User: The target is a DUF3168 domain-containing protein from Brevundimonas.

Target sequence: MSGQDHAGPLVATLIARLKADAGVRAVLGVAPRVWDRAPAEAGEPFLTLGPVESRPVRGLGCGVEHRLTLTCSSAFHGVEEARAAIAAARACLDDTRPEIEGLRVISLTATMAETFHGRGFARAYGVLRLRAVTEDA

Starting minibinder sequence: SKRNVEVYMEIIRGDEEYVMDGVYDSEKGKYNIFAKDEKSHELVIYRAVNKIMTEEELKKAMKEFAKENGFTEEDIKED

Modelled complex:
């Protein structure tokens, strides 16, 4: 029976891993902008790991399923920067089991990736959706 | 095909301001419907729609998507 928060530590751990990842740094710089919510007038490019939808997993006692959305905002005049950022984030996270104190990551899987231009081609965006299952350790 | 259809709407909720766009993506042959925070440019909601739409159909789809994501009719400001 689980009484602890899974989503908070999960999100914090994933943000930390993205910030430290060599592939992410190759695209976004040595101090990559990765947040749970972008500040006003944030410098681009940046990644956000936004709201998490979490629900219990039936048939797995203390298991929790999470649906996560990571986004990229890019001011590059094409999609190439956003595409590279999403690919790096996917490579960093997909099919990994990060260590989180008090939790066990059962699975972490990329379920969708997409990049596209904004209106007027001034910006490009990327979306990476992930599904995770966690349980109490 | 309505490849050149672009629609935008402002969404204003108190001090929060968003711009919602509906844009045809000719590379992938679909419409992208999404909203951005006006100050940060953070993408806050996104959906792809894989069907041909008129401008009016696109406007309707955008309003429906905004409402699915907790915005009200009053929040949505059309031209």
């Amino acid at each position: 029976m689980s009484g602890q928060d899974h989503a908070g530590p999960l999100v914090a751990t994933l943000i930390a891993r993205l910030k430290a990842d060599a592939g992410v740094r190759a695209v976004l710089g040595v101090a990559p902008r990765v947040w749970d919510r972008a500040p006003a007038e944030a410098g681009e490019p940046f990644l956000t790991l936004g709201p998490v939808e979490s629900r219990p997993v039936r048939g797995l006692g203390c298991g929790v399923e999470h649906r996560l959305t990571l986004t990229c905002s890019s001011a590059f005049h094409g999609v190439e920067e956003a595409r590279a950022a999403i690919a790096a984030a996917r490579a960093c996270l997909d099919d990994t089991r990060p260590e989180i104190e008090g939790l066990r990551v059962i699975s972490l899987t990329a379920t969708m990736a997409e990049t596209f231009h904004g209106r007027g081609f001034a910006r490009a965006y990327g979306v990476l959706r992930l599904r995770a299952v966690t349980e109490d350790a | 095909s309505k490849r050149n259809v672009e629609v935008y709407m402002e969404i204003i909720r108190g001090d929060e301001e968003y711009v919602m766009d509906g844009v045809y993506d000719s590379e992938k042959g679909k419409y992208n419907i999404f909203a951005k925070d006006e100050k940060s440019h953070e993408l806050v909601i996104y959906r792809a729609v894989n069907k041909i739409m008129t401008e009016e159909e696109l406007k309707k789809a955008m309003k429906e998507f905004a409402k699915e994501n907790g915005f009200t009719e009053e929040d949505i400001k059309e031209d």

Expert: Every structure and effect described here comes from a computer prediction, with nothing measured in a lab.

User: With the starting binder as the baseline, what does Phe34→Met do?

Expert: The change is expected to be neutral, so the baseline stays. On the binder's third strand, methionine covers the same target residues as the ring: Phe116, Gly118 and Tyr125. A long, flexible hydrophobic side chain seems an adequate substitute.

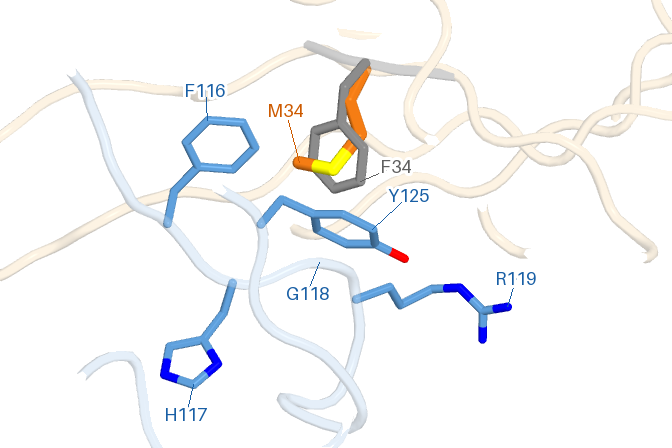
Binder Phe34→Met near target Phe116, Gly118 and Tyr125, with the old side chain gray, the new one orange and target residues blue. In every panel, a dashed line is a polar contact in that particular model; the text follows the consensus of the predictions, so the two can differ.

User: What about Glu27→Arg, Phe34→Leu and Glu42→Gly together?

Expert: This variant is expected to hurt badly and is dropped. The binder's loop residue Glu42 lies against target Ala38, Phe46 and Thr48, hydrogen bonding to Thr48 and the Ala38 backbone. Glycine loses nearly all of that. Binder Leu34 also misses target Gly118, while position 27 has no lasting contact either way. Emptying position 42 is a plausible cause, though it is not isolated.

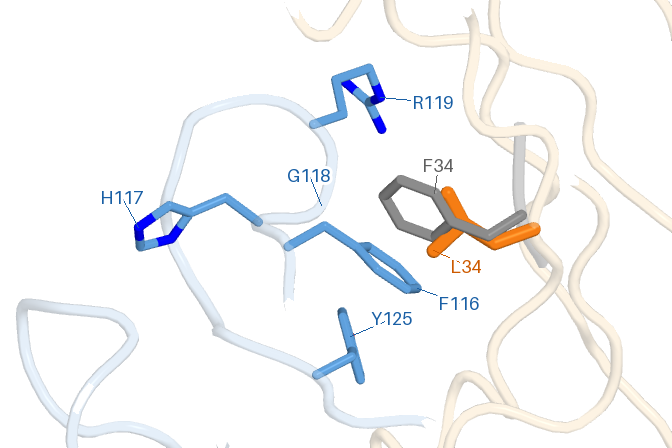
Binder Phe34→Leu beside target Phe116, Gly118 and Tyr125.

User: How does Lys36→Val fare?

Expert: It is expected to help, and it becomes the baseline. Lysine on the third strand only grazes target Tyr125, whereas valine rests against it. A compact, branched hydrophobic side chain suits both a strand and an aromatic neighbor, which probably explains the gain, even though binder Val23 loses contact with target Arg119.

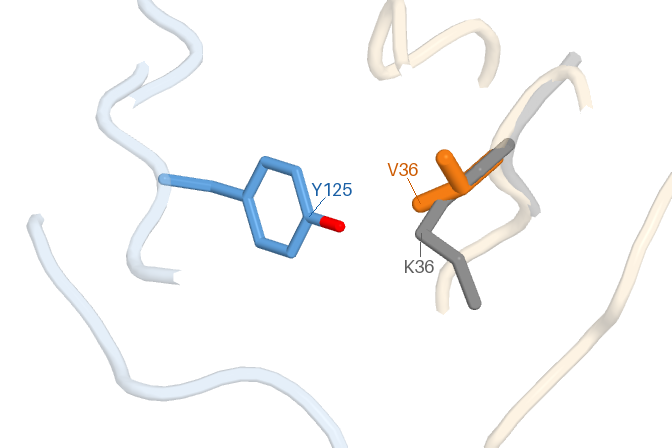
Binder Lys36→Val beside target Tyr125.

User: And Glu6→Gln, Tyr8→Phe and Lys30→Ser?

Expert: Little difference is expected, and the baseline holds. Binder position 6 still only brushes target Arg119, and position 8, on the first strand, loosens its contact with that arginine. Ser30 gives up the third strand's salt bridge to target Glu114. That bridge appears dispensable, perhaps because binder Lys28 pairs with the same glutamate.

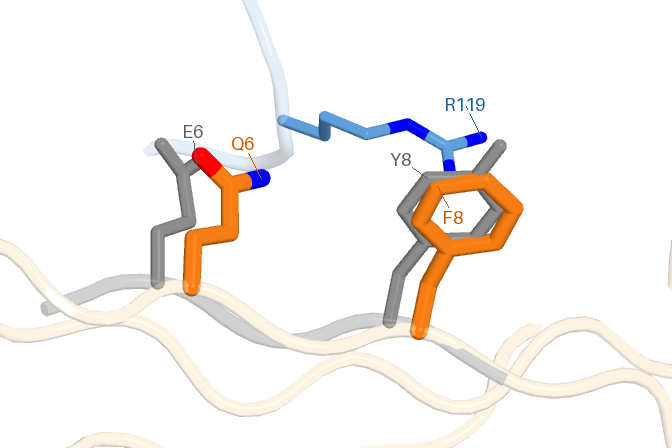
Binder Tyr8→Phe and Glu6→Gln near target Arg119.

User: What happens with Glu27→Tyr?

Expert: It is expected to neither help nor hurt, so it is left out. Neither side chain at this loop position makes lasting contact with the target, which suggests the new ring has nothing to work with.

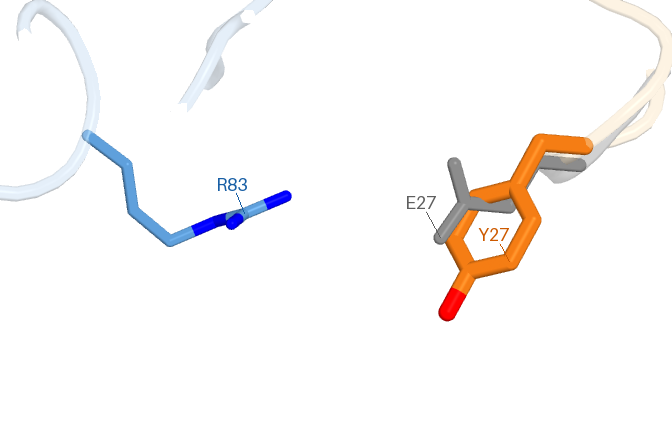
Binder Glu27→Tyr shown with target Arg83.

User: How about Lys28→Arg, Ser40→Gln and Leu43→Val?

Expert: These loop changes are expected to hurt a great deal, and none is kept. Binder Arg28 retains the salt bridge to target Glu114, but loses a hydrogen bond to the target's Thr115 backbone and sits near its like-charged Arg83. Binder Leu43 spans target Thr71, Phe116 and Tyr125, and the shorter valine misses Phe116.

Gln40 adds contact with target Ala40, yet its neighbors lose contacts, including the hydrogen bond from binder His41 to target Arg123. Charge repulsion and a poorly seated loop could both contribute.

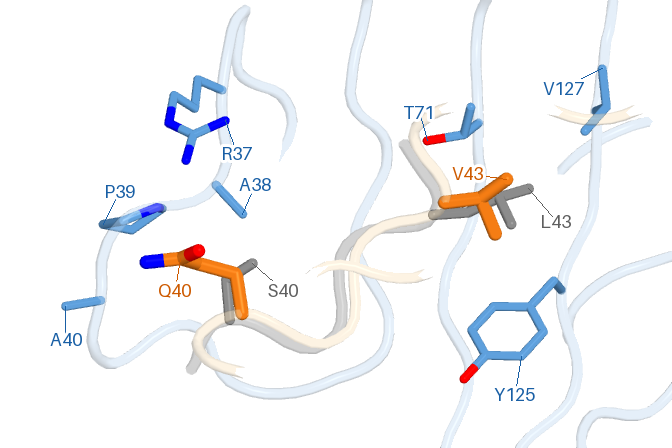
Binder Leu43→Val and Ser40→Gln with target Ala38, Ala40, Thr71 and Tyr125.

User: What do Tyr8→Ser, Val36→His and Glu42→Gln do?

Expert: They are expected to leave things about level, so the baseline is unchanged. Binder Ser8 still meets target Arg119, and His36 still lies against target Tyr125. Gln42 loses the hydrogen bond to target Thr48, but fills the same site and keeps the bond to the target's Ala38 backbone. Shape and hydrogen bonding may therefore matter more than charge at position 42.

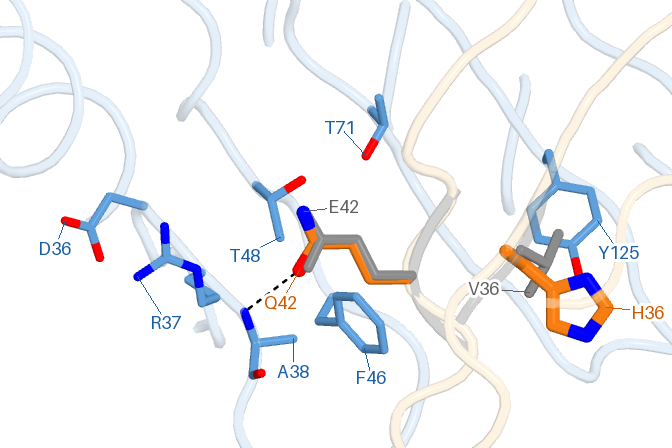
Binder Glu42→Gln and Val36→His with target Ala38, Phe46, Thr48 and Tyr125.

User: And Lys30→Arg, Glu42→Leu and Tyr46→Phe?

Expert: The combination is expected to hurt and is set aside. Arg30 preserves the salt bridge to target Glu114. Leucine's side chain cannot make Glu42's hydrogen bonds, and it leaves target Ala38 and Phe46 to lie against Thr48 and Gly50. On the binder's fourth strand, the new phenylalanine loses contact with target Val127 and a backbone hydrogen bond to target Arg129. The whole binder also shifts, making blame hard to assign.

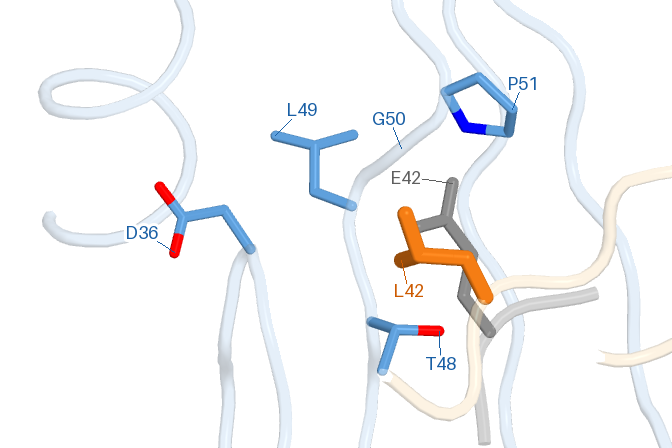
Binder Glu42→Leu near target Thr48 and Gly50, with the old binder laid onto the new pose.

User: What comes of Tyr8→Ser, Tyr46→Trp and Glu64→Asp?

Expert: This variant is expected to help, and all three changes join Val36 in the baseline. Like tyrosine, Trp46 covers target Met112, Phe116 and Val127, but its larger ring system also lies against Glu114 and Arg129, although the backbone hydrogen bond to Arg129 goes. Binder Ser8 keeps contact with target Arg119, and position 64, on the binder's helix, has no stable contact. Broader coverage of the target's strands is the likeliest explanation, but tryptophan is not tested alone.

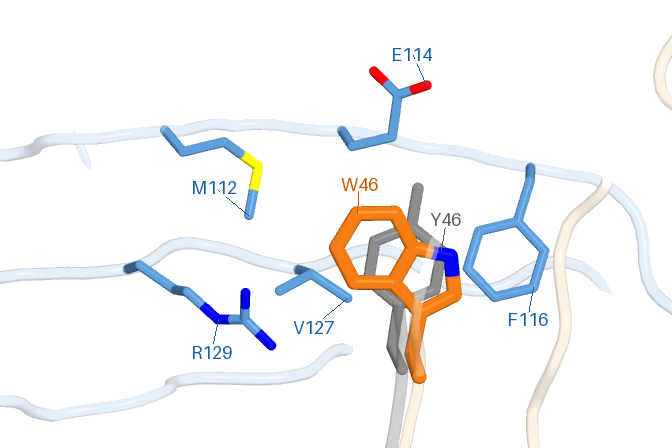
Binder Tyr46→Trp with target Met112, Glu114, Phe116, Val127 and Arg129.

User: How do Val19→Glu, Met20→Leu and Lys30→Gln compare?

Expert: No real change is expected, and they are not adopted. Glu19, on the second strand, gains a salt bridge to target Arg119, while Gln30 trades its salt bridge with target Glu114 for a hydrogen bond. Binder position 20 stays out of contact. The effects might cancel, or each might be small.

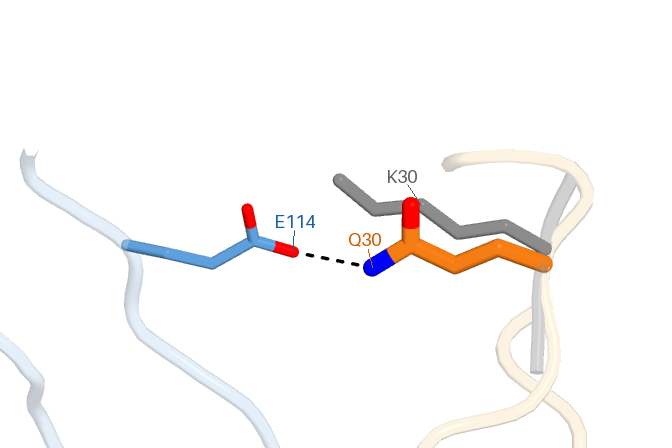
Binder Lys30→Gln beside target Glu114.

User: What about Glu6→Lys, Asp25→Ser and Glu42→Asp?

Expert: Together they are expected to hurt severely, so the baseline stands. The binder's loop residue Glu6 forms a salt bridge with target Arg119 in this baseline, and lysine replaces it with a like charge. Binder Ser8 and Val23 lose their contacts with that arginine too.

The shorter Asp42 stays in its site and hydrogen bonds to target Thr48 and Thr71, but no longer to the Ala38 backbone. Binder position 25 has no lasting contact. The charge reversal, the shorter reach or both may be responsible.

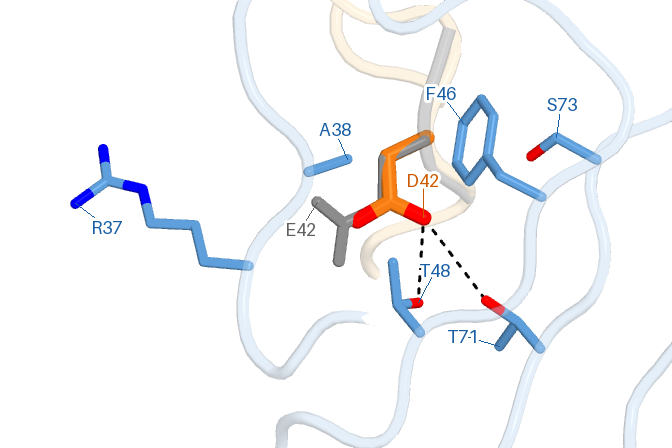
Binder Glu42→Asp with target Ala38, Phe46, Thr48 and Thr71.

User: And Ser8→Gly, Val23→Ala and Phe34→His?

Expert: These are expected to hurt and are not carried forward. Trimming binder strand positions 8 and 23 removes most of their contact with target Arg119. The more polar His34 keeps target Phe116 but loses Gly118 and Tyr125. Thinner coverage of either patch could account for the decline.

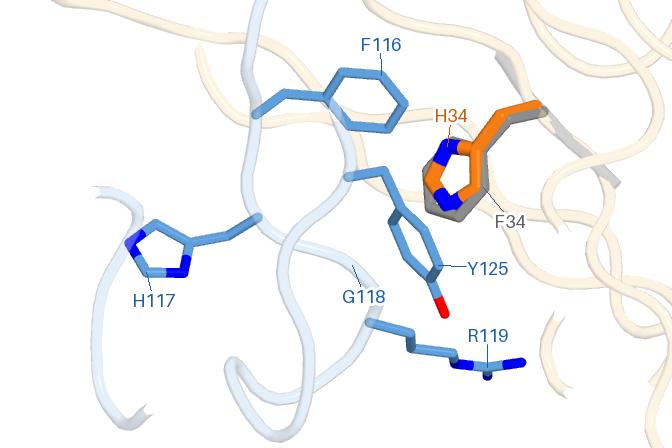
Binder Phe34→His near target Phe116, Gly118 and Tyr125.

User: What is the effect of Met20→Leu, Asp37→Asn and Asp75→Glu?

Expert: The expected effect is neutral, leaving the baseline in place. Binder Asp37, on the third strand, only skims target Arg37 in this baseline, so asparagine has little to lose. Binder positions 20 and 75 do not engage the target before or after.

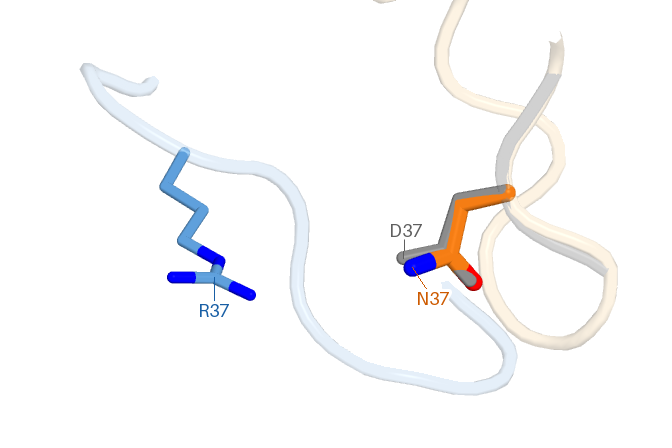
Binder Asp37→Asn shown with target Arg37.

User: What does Val19→Glu do alone?

Expert: It is expected to make little difference and is not kept. Glutamate forms a salt bridge with target Arg119 where valine has no stable contact. Binder Glu6 and Asp21 already pair with that arginine, so another acid may be redundant.

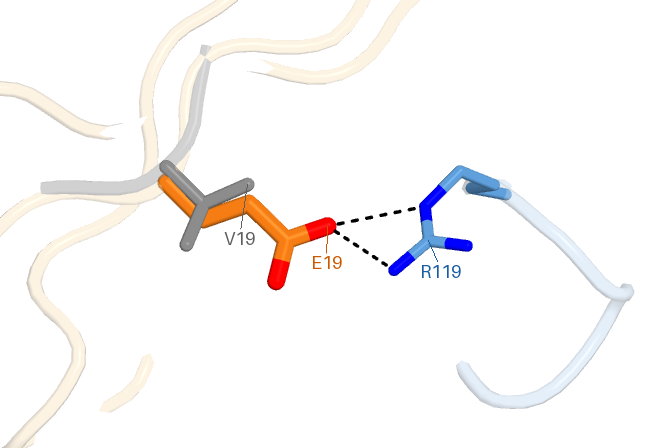
Binder Val19→Glu beside target Arg119.

User: And Lys30→Gln alone?

Expert: This is also expected to be neutral, and the baseline remains. A hydrogen bond replaces the salt bridge to target Glu114, and binder Asp21 loses its bridge to target Arg119. With Val19→Glu neutral too, their earlier combination probably reflects small effects rather than cancellation.

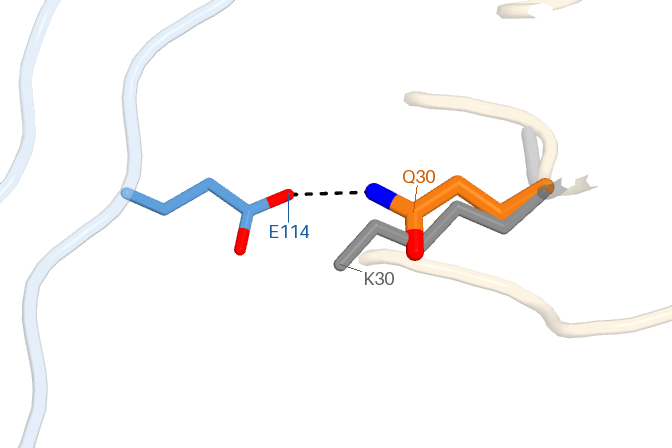
Binder Lys30→Gln next to target Glu114.

User: How about Lys28→Trp, Asn32→Phe and Leu43→Ala?

Expert: This variant is expected to hurt substantially and is discarded. Trp28 keeps the hydrogen bond to the target's Thr115 backbone but loses the salt bridge to its Glu114. Ala43 retains only target Tyr125, giving up Thr71 and Phe116. On the third strand, Phe32 touches target Glu114 as well as Phe116, apparently without making up for the losses. Both variants that alter binder positions 28 and 43 fare much worse, but neither separates their roles.

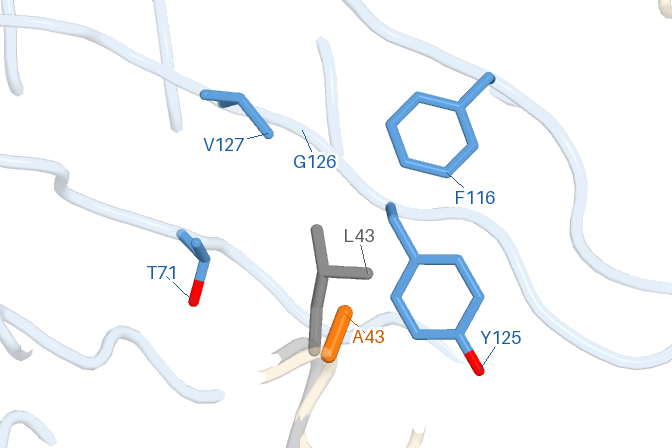
Binder Leu43→Ala with target Thr71, Phe116 and Tyr125.

User: Which design comes out best overall?

Expert: The baseline carrying Tyr8→Ser, Lys36→Val, Tyr46→Trp and Glu64→Asp is best. It is predicted to improve on the start, and its interface is modelled with confidence.

Final sequence: SKRNVEVSMEIIRGDEEYVMDGVYDSEKGKYNIFAVDEKSHELVIWRAVNKIMTEEELKKAMKDFAKENGFTEEDIKED

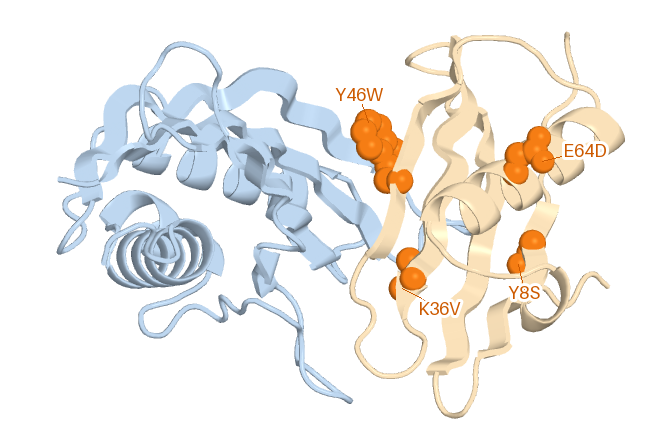
The final complex, with the target pale blue, the binder pale orange and side chains that differ from the start as orange spheres.

User: What does this target want from a binder?

Expert: The predictions favor hydrophobic coverage of the target's strands around Phe116, Tyr125 and Val127. On the binder, valine at 36 has the clearest support, although histidine seems tolerated. Tryptophan at 46 and leucine at 43 look favorable within combined changes, and position 34 accepts phenylalanine or methionine.

Around that patch, they favor glutamate or glutamine at binder position 42, reaching the target's Ala38 backbone, and lysine at 28, engaging target Glu114 and Thr115. Target Arg119 is surrounded by binder Glu6, Ser8, Asp21 and Val23. Another salt bridge there adds no predicted benefit, and the one from binder position 30 to target Glu114 appears optional.

The predictions disfavor binders with glycine, leucine or aspartate at 42, smaller side chains at 43, arginine or tryptophan at 28, or lysine at 6. The same goes for leucine or histidine at 34, and for cutting 8 and 23 down to glycine and alanine. All these warnings come from combined changes, so the cost of each alone remains an inference.